User: A phenylalanine ends the target's chain, on a short tail following a helix rich in hydrophobic side chains. The target is a type II toxin-antitoxin system RelE/ParE family toxin from Oxalobacteraceae, and the binder is a nanobody, numbered sequentially along its chain.

Target: MARLVVLKSAAADFKELRSDFQARHAAAPCEQFTSDFRQLFADLKAYPDGGAPIEAARDLGLDVRQRLCHDIRVVYHHDRAHGIVYIRMFLPTRRDFLSHLTARILRPDF

Starting nanobody: DVQLVESGGGLVQAGGSLRLSCAASGFTFSTSIMYWGRQAPGKGREWVSGIIGPEGTTAYASSVKGRFTISRDNAKNTLYLQMNNLKPEDTALYYCAKSESWYTGEPDYWGQGTQVTVSS

How do they meet?

Model: The complexes are computed models, so every outcome is a prediction rather than a measurement. The binder's Tyr35 and Trp47 hydrogen-bond to the backbone of target Ile105 and Leu106 at the helix's end, and both touch the terminal Phe110. CDR2 also covers Leu106, while CDR3 reaches from the tail to target strands carrying His77, Tyr86 and Arg88.

User: What does the binder mutation P107T do?

Model: Pro107 in CDR3 rests against target Pro108 and Phe110. Predicted binding is essentially unchanged, so the starting design remains the current lead. Threonine finds no lasting contact, suggesting that the proline's packing is dispensable.

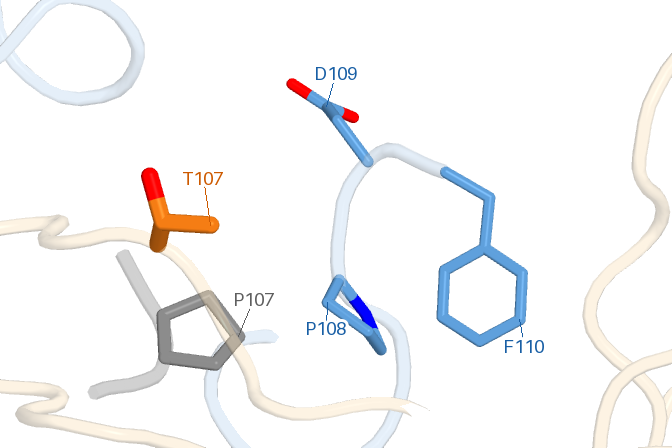
P107T beside target Pro108, Asp109 and Phe110, with the old side chain gray, the new one orange and target residues blue. Only one of the repeated predictions is pictured each time, with dashes for its possible hydrogen bonds; only those that persist from model to model count as bonds in the text.

User: And G50V?

Model: Gly50 in CDR2 grazes target Leu106. The mutation brings a large predicted loss and is dropped. No reliable pose emerges, perhaps because valine fills space that the leucine needs.

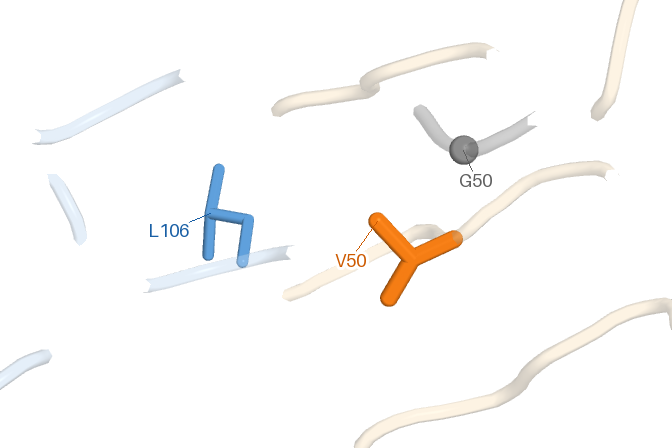
G50V beside target Leu106.

User: What about T57I, S99K and E106K together?

Model: Thr57 in CDR2 brushes target Thr102 and Leu106. In CDR3, Ser99 has no stable partner and Glu106 lies against target Asp109. Predicted binding is improved, and this candidate becomes the current lead. Ile57 settles against target Thr102, while neither lysine holds a contact. Better hydrophobic packing or relief of repulsion from Asp109 could contribute, but the effects cannot be separated.

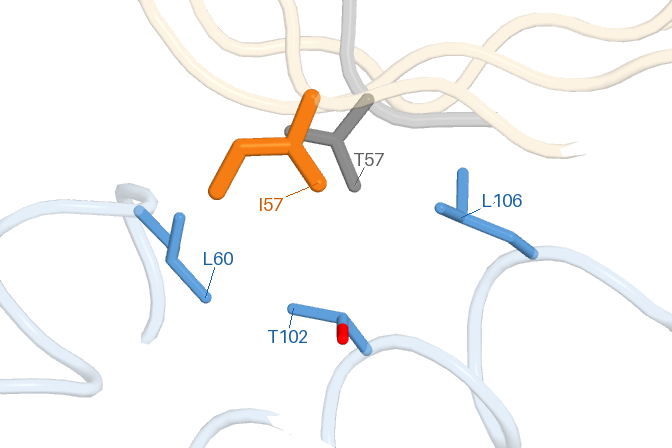
T57I with target Leu60, Thr102 and Leu106.

User: How do I51L, A59V and W102R fare?

Model: In CDR2, Ile51 skims target Leu106 and Ala59 sits against it. Trp102 in CDR3 contacts target Leu62, Arg88, Leu101 and Ile105. The combination is predicted to be very damaging and is discarded. The binder cannot be placed confidently. Trading a broad ring for a positive charge near Arg88 is one plausible cause.

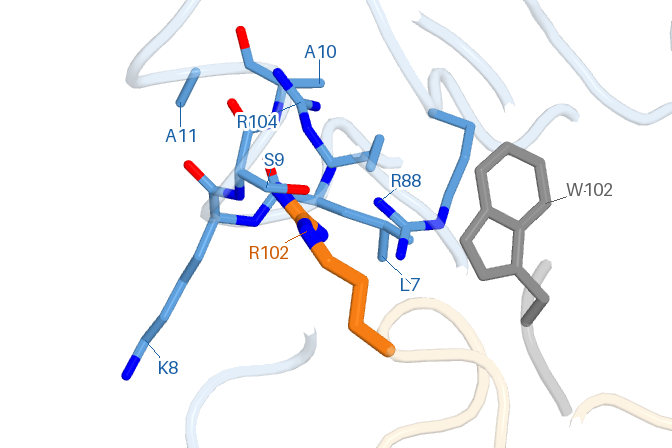
W102R, overlaid on the earlier pose, with target Leu7, Lys8, Arg88 and Arg104.

User: What happens with E55R?

Model: Glu55 in CDR2 has no consistent target contact. Predicted binding is reduced, so glutamate stays. Arginine only grazes target Asp59, while binder Tyr35 loses its hydrogen bond and Trp47 leaves target Phe110. Approaching an opposite charge apparently does not repay those losses.

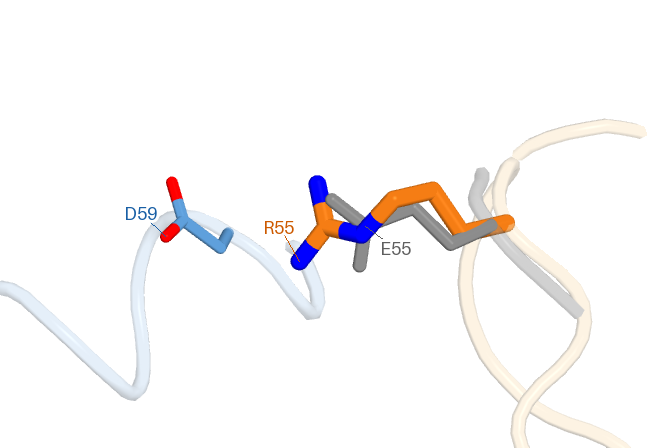
E55R near target Asp59.

User: And I52L, A59W and T104L?

Model: Ile52 in CDR2 touches target Leu60, Ile105 and Leu106, Ala59 also meets Leu106, and Thr104 in CDR3 meets target Tyr86. A large predicted loss rules this candidate out. Its pose is uncertain. Tryptophan may overcrowd Leu106, though either new leucine could share the blame.

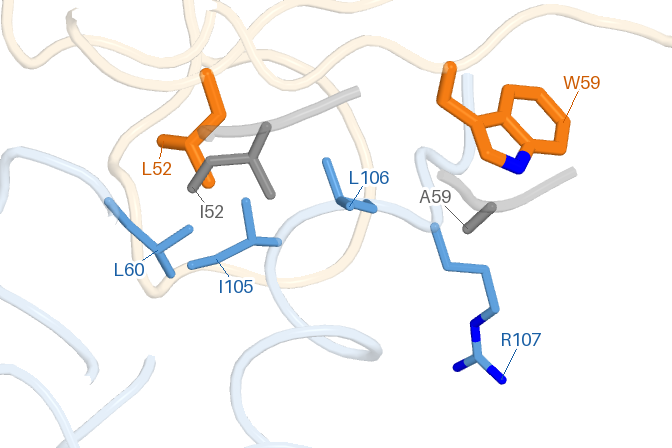
I52L and A59W with target Leu60, Ile105, Leu106 and Arg107.

User: What does G53N do?

Model: Gly53 in CDR2 lightly touches target Leu60. The mutation is predicted to be damaging and is not kept. Asparagine makes the same faint contact, so the contacts leave the loss unexplained.

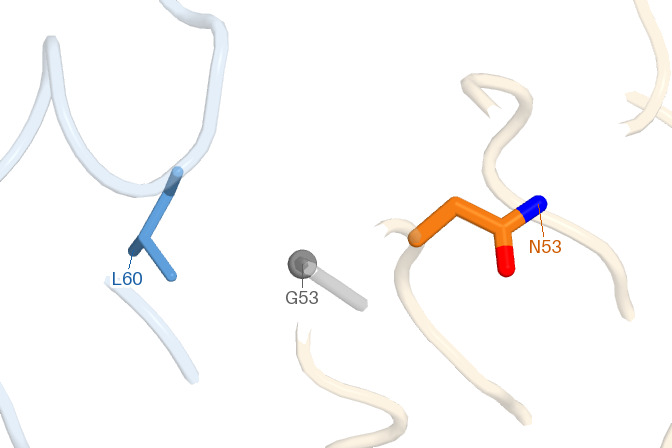
G53N beside target Leu60.

User: How about I52M with S101H?

Model: Ile52 lies against target Leu60, Ile105 and Leu106, while Ser101 in CDR3 has no regular partner. The pair gives a predicted gain and enters the current lead. Met52 keeps Ile105 and Leu106 and exchanges Leu60 for target Leu62 and Thr102. Binder Trp102 adds target Val64 and His77, although Tyr103 loses its hydrogen bond to target Asp63 and Lys99 nears the like-charged target Arg88. Flexible methionine may fit the helix better, but His101, despite lacking a stable contact, could help by shaping CDR3.

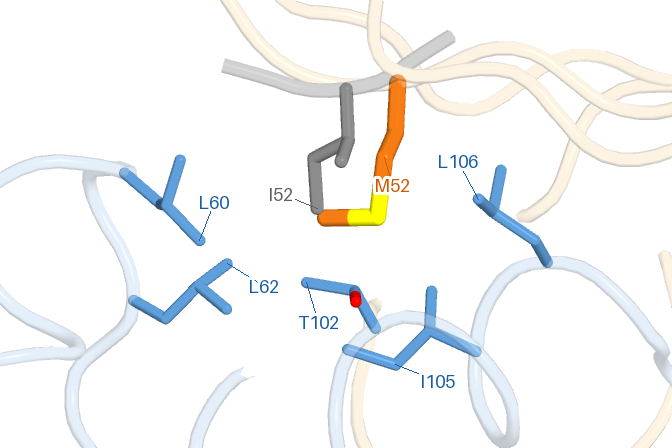
I52M among target Leu60, Leu62, Thr102, Ile105 and Leu106.

User: What of F29V, E55R and E100K?

Model: These positions, one in each CDR, make no persistent target contact. The set is predicted to be tolerated, and the current lead stays as it is. The new side chains also find no partners, and binder Ile57 slips off target Leu60. Opposing effects could be cancelling.

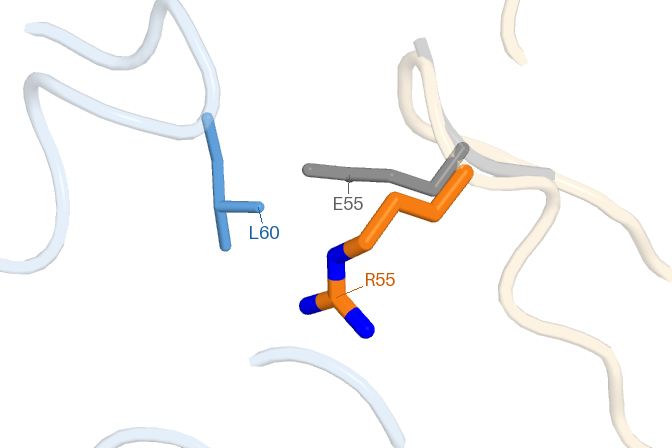
E55R near target Leu60.

User: And T104F?

Model: In the current lead, Thr104 just brushes target Leu7 and Arg88. Predicted binding is sharply reduced, so threonine stays. Phenylalanine reaches target Tyr86, but binder Trp102 loses target His77 and its backbone hydrogen bond to Arg88. The bulky ring probably displaces the loop.

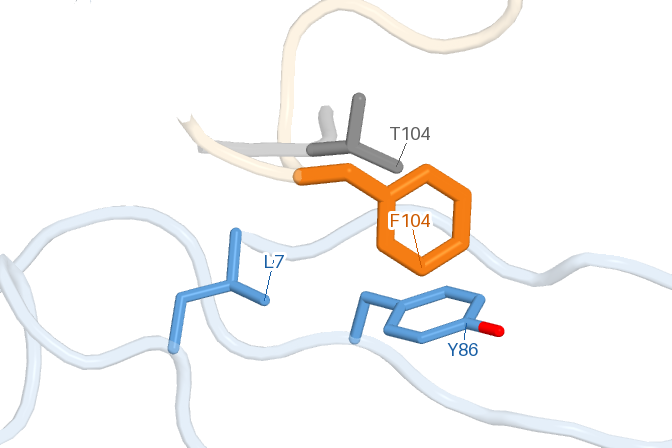
T104F with target Leu7 and Tyr86.

User: What do M52D and G105S do?

Model: Met52 covers target Leu62, Thr102, Ile105 and Leu106, and Gly105 in CDR3 shares a backbone hydrogen bond with target Asp109. The predicted loss is large, and neither is kept. No dependable pose results. Burying aspartate's charge in a hydrophobic patch is a likely cost, though serine may contribute.

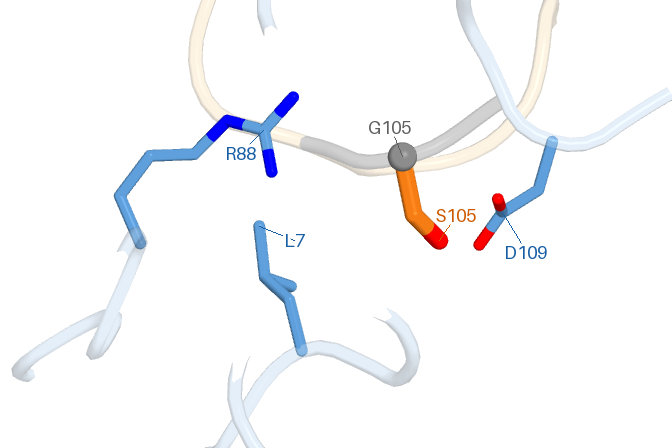
G105S with target Leu7, Arg88 and Asp109.

User: How does I33T fare?

Model: Ile33 in CDR1 leans on target Ile105. Predicted binding is reduced, and isoleucine is retained. The smaller, more polar threonine only skims the helix, and binder Trp102 loses target Arg88 and Leu101. Ile33 may therefore help seat the tryptophan.

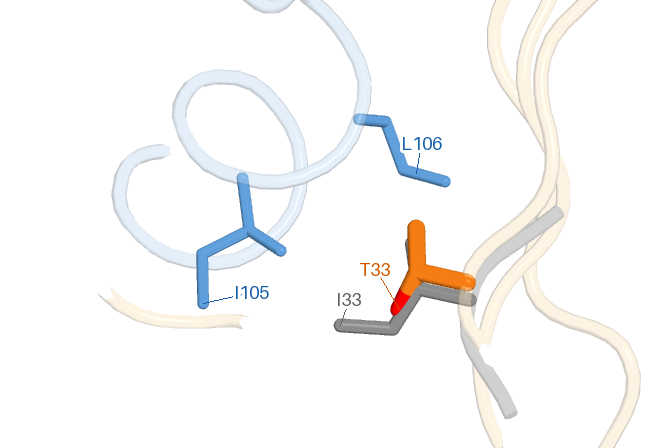
I33T beside target Ile105 and Leu106.

User: And M52Q?

Model: Met52 spans target Leu62, Thr102, Ile105 and Leu106. Glutamine is predicted to be severely damaging and is rejected. It touches that patch only faintly, and binder Trp102 again loses target Arg88. Since glutamine is about as long as methionine, its polarity is the likely problem.

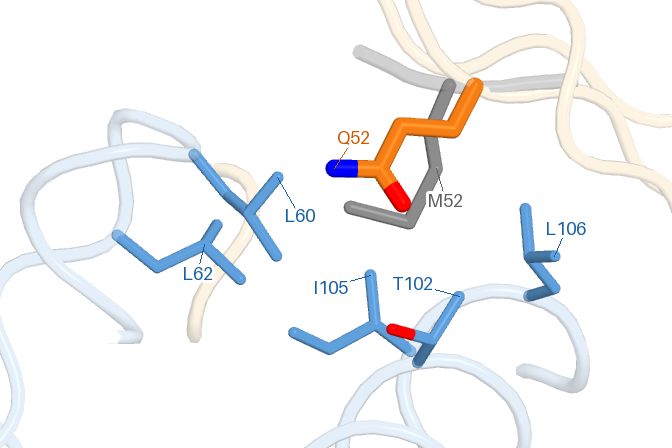
M52Q among target Leu60, Leu62, Thr102, Ile105 and Leu106.

User: What about Y35M with Y103T?

Model: Tyr35 in CDR1 hydrogen-bonds to target Ile105 and touches Leu106, Pro108 and Phe110. Tyr103 in CDR3 lies on target His77 and Tyr86. The result is a predicted loss, so both tyrosines stay. Met35 keeps only the tail contacts. Thr103 loses Tyr86, and its backbone bonds to target Arg88 in place of Trp102's. Losing either ring, or Tyr35's hydroxyl, could account for it.

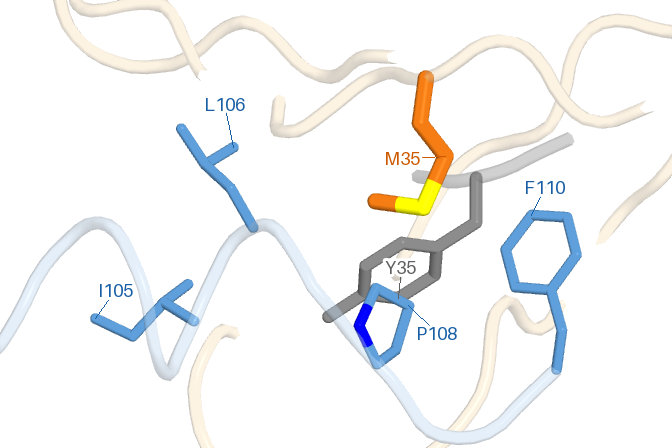
Y35M with target Ile105, Leu106, Pro108 and Phe110.

User: How do I33T, Y103E and G105A do?

Model: Ile33 contacts target Ile105, Tyr103 meets target His77 and Tyr86, and Gly105 bonds to target Asp109. Predicted binding is greatly reduced, and the candidate is set aside. Glu103 forms a salt bridge with target Arg88 and Ala105 preserves the backbone bond, but Thr33 barely reaches the helix, and both Glu103 and Trp102 are off target His77. I33T is already unfavorable alone, and the salt bridge seems unable to offset the lost packing.

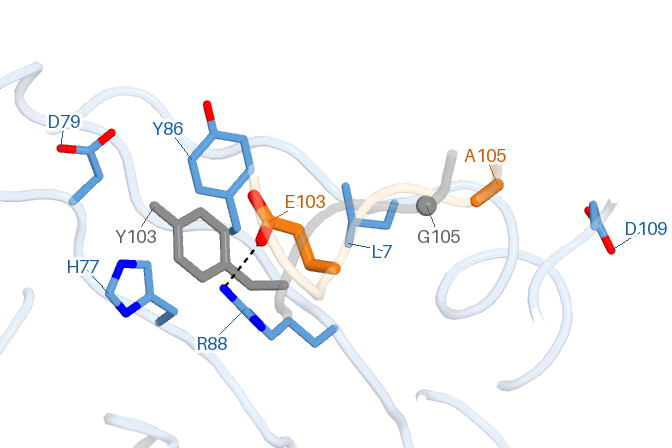
Y103E and G105A with target Leu7, His77, Asp79, Tyr86, Arg88 and Asp109.

User: What does F29V do alone?

Model: Phe29 in CDR1 has no sustained contact with the target. The mutation is predicted to be advantageous and joins the current lead. Valine has none either, but binder Ile57 gains target Leu106. An indirect shift of the loops is possible, though the contacts do not establish one.

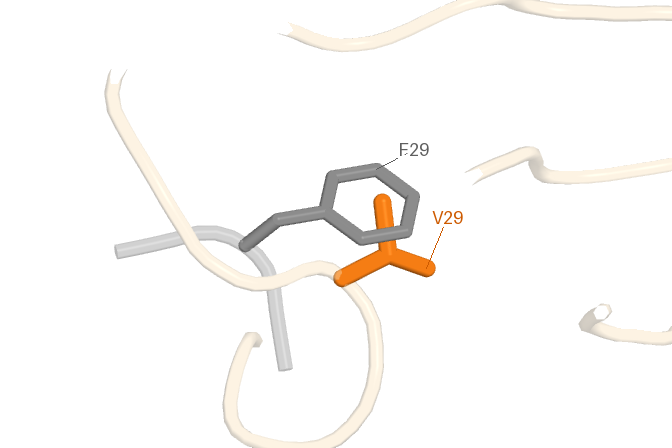
F29V, with no target residue close enough to draw.

User: And I33L?

Model: Ile33 still rests on target Ile105. With predicted binding about unchanged, the current lead keeps isoleucine. Leucine holds the same contact, which, set beside threonine's result, suggests that hydrophobic bulk matters more here than branching.

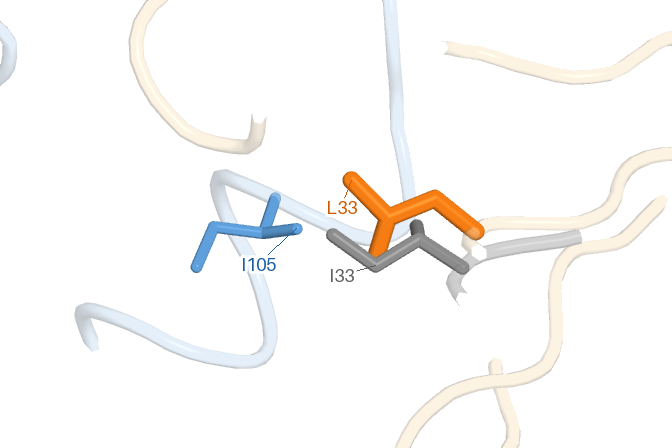
I33L beside target Ile105.

User: What happens with M52L, W102Y and K106E?

Model: Met52 touches target Thr102, Ile105 and Leu106, and Lys106 now meets target Asp109. Trp102 nestles among target Leu62, Asp63, Val64, His77, Arg88, Leu101 and Ile105. This candidate suffers a large predicted loss and is dropped. Leu52 retains only Leu106, while Glu106 stays against Asp109. Tyr102 hydrogen-bonds to Asp63 and His77 but gives up Val64, Arg88 and Leu101. Thinner packing at both positions, and perhaps charge repulsion, may outweigh the new bonds.

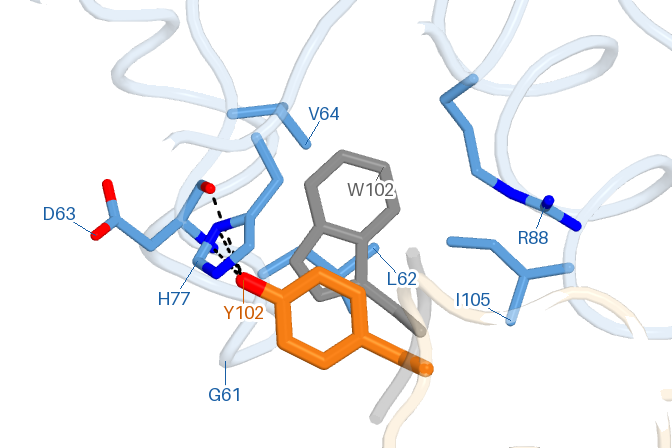
W102Y among target Leu62, Asp63, Val64, His77, Arg88 and Ile105.

User: How about I57V, Y103W and G105Q?

Model: Ile57 contacts target Thr102 and Leu106, Tyr103 lies on target His77 and Tyr86, and Gly105 bonds to target Asp109. Predicted binding is reduced, so none is adopted. Trp103 keeps the tyrosine's partners, and Gln105 adds hydrogen bonds to target Ser9, Arg88 and Asp109, but the shorter Val57 scarcely reaches the helix. Polar bonds must compete with water and may not repay that lost packing.

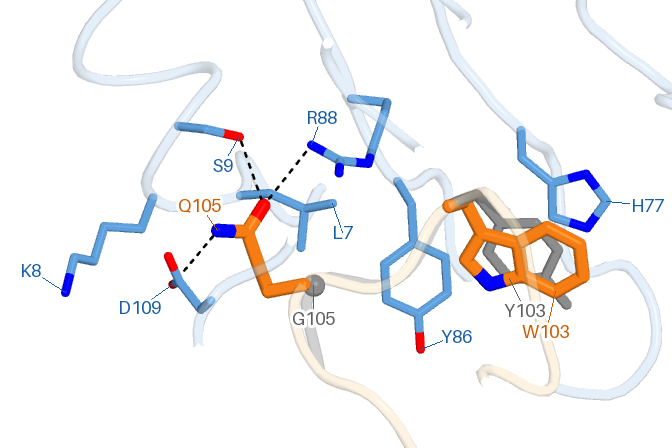
G105Q and Y103W with target Leu7, Ser9, His77, Tyr86, Arg88 and Asp109.

User: Which design comes out best overall?

Model: It carries F29V, I52M, T57I, S99K, S101H and E106K. Its predicted binding is greatly improved over the start, and its interface is modelled with confidence.

Final nanobody: DVQLVESGGGLVQAGGSLRLSCAASGFTVSTSIMYWGRQAPGKGREWVSGIMGPEGITAYASSVKGRFTISRDNAKNTLYLQMNNLKPEDTALYYCAKKEHWYTGKPDYWGQGTQVTVSS

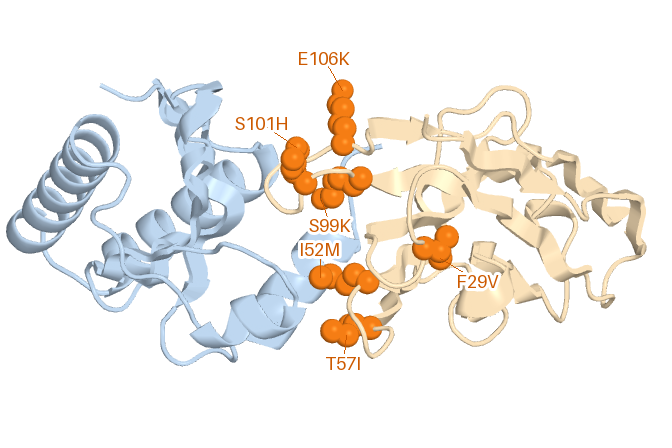
The final complex, with the target pale blue, the binder pale orange and the mutated side chains as orange spheres.

User: What does this target want from a binder?

Model: The predictions favor close hydrophobic packing around target Ile105 and Leu106. On the binder, that means isoleucine or leucine at 33, methionine at 52 and isoleucine at 57, although the last two arrive alongside other mutations. Position 50, and probably 59, should stay small. Binder Tyr35 and Trp47 supply rings that hydrogen-bond to the helix's backbone and meet the tail.

On the strand side, the favored binder has Trp102 between the target's helix and strands, with its backbone bonded to target Arg88, followed by aromatic Tyr103 and compact Thr104. Away from the interface, valine is preferred to phenylalanine at binder position 29, for unclear reasons.

The predictions argue against polar side chains at binder positions 33 and 52, added bulk at 50, 53 and 104, and new salt bridges or hydrogen bonds that come at the expense of hydrophobic packing.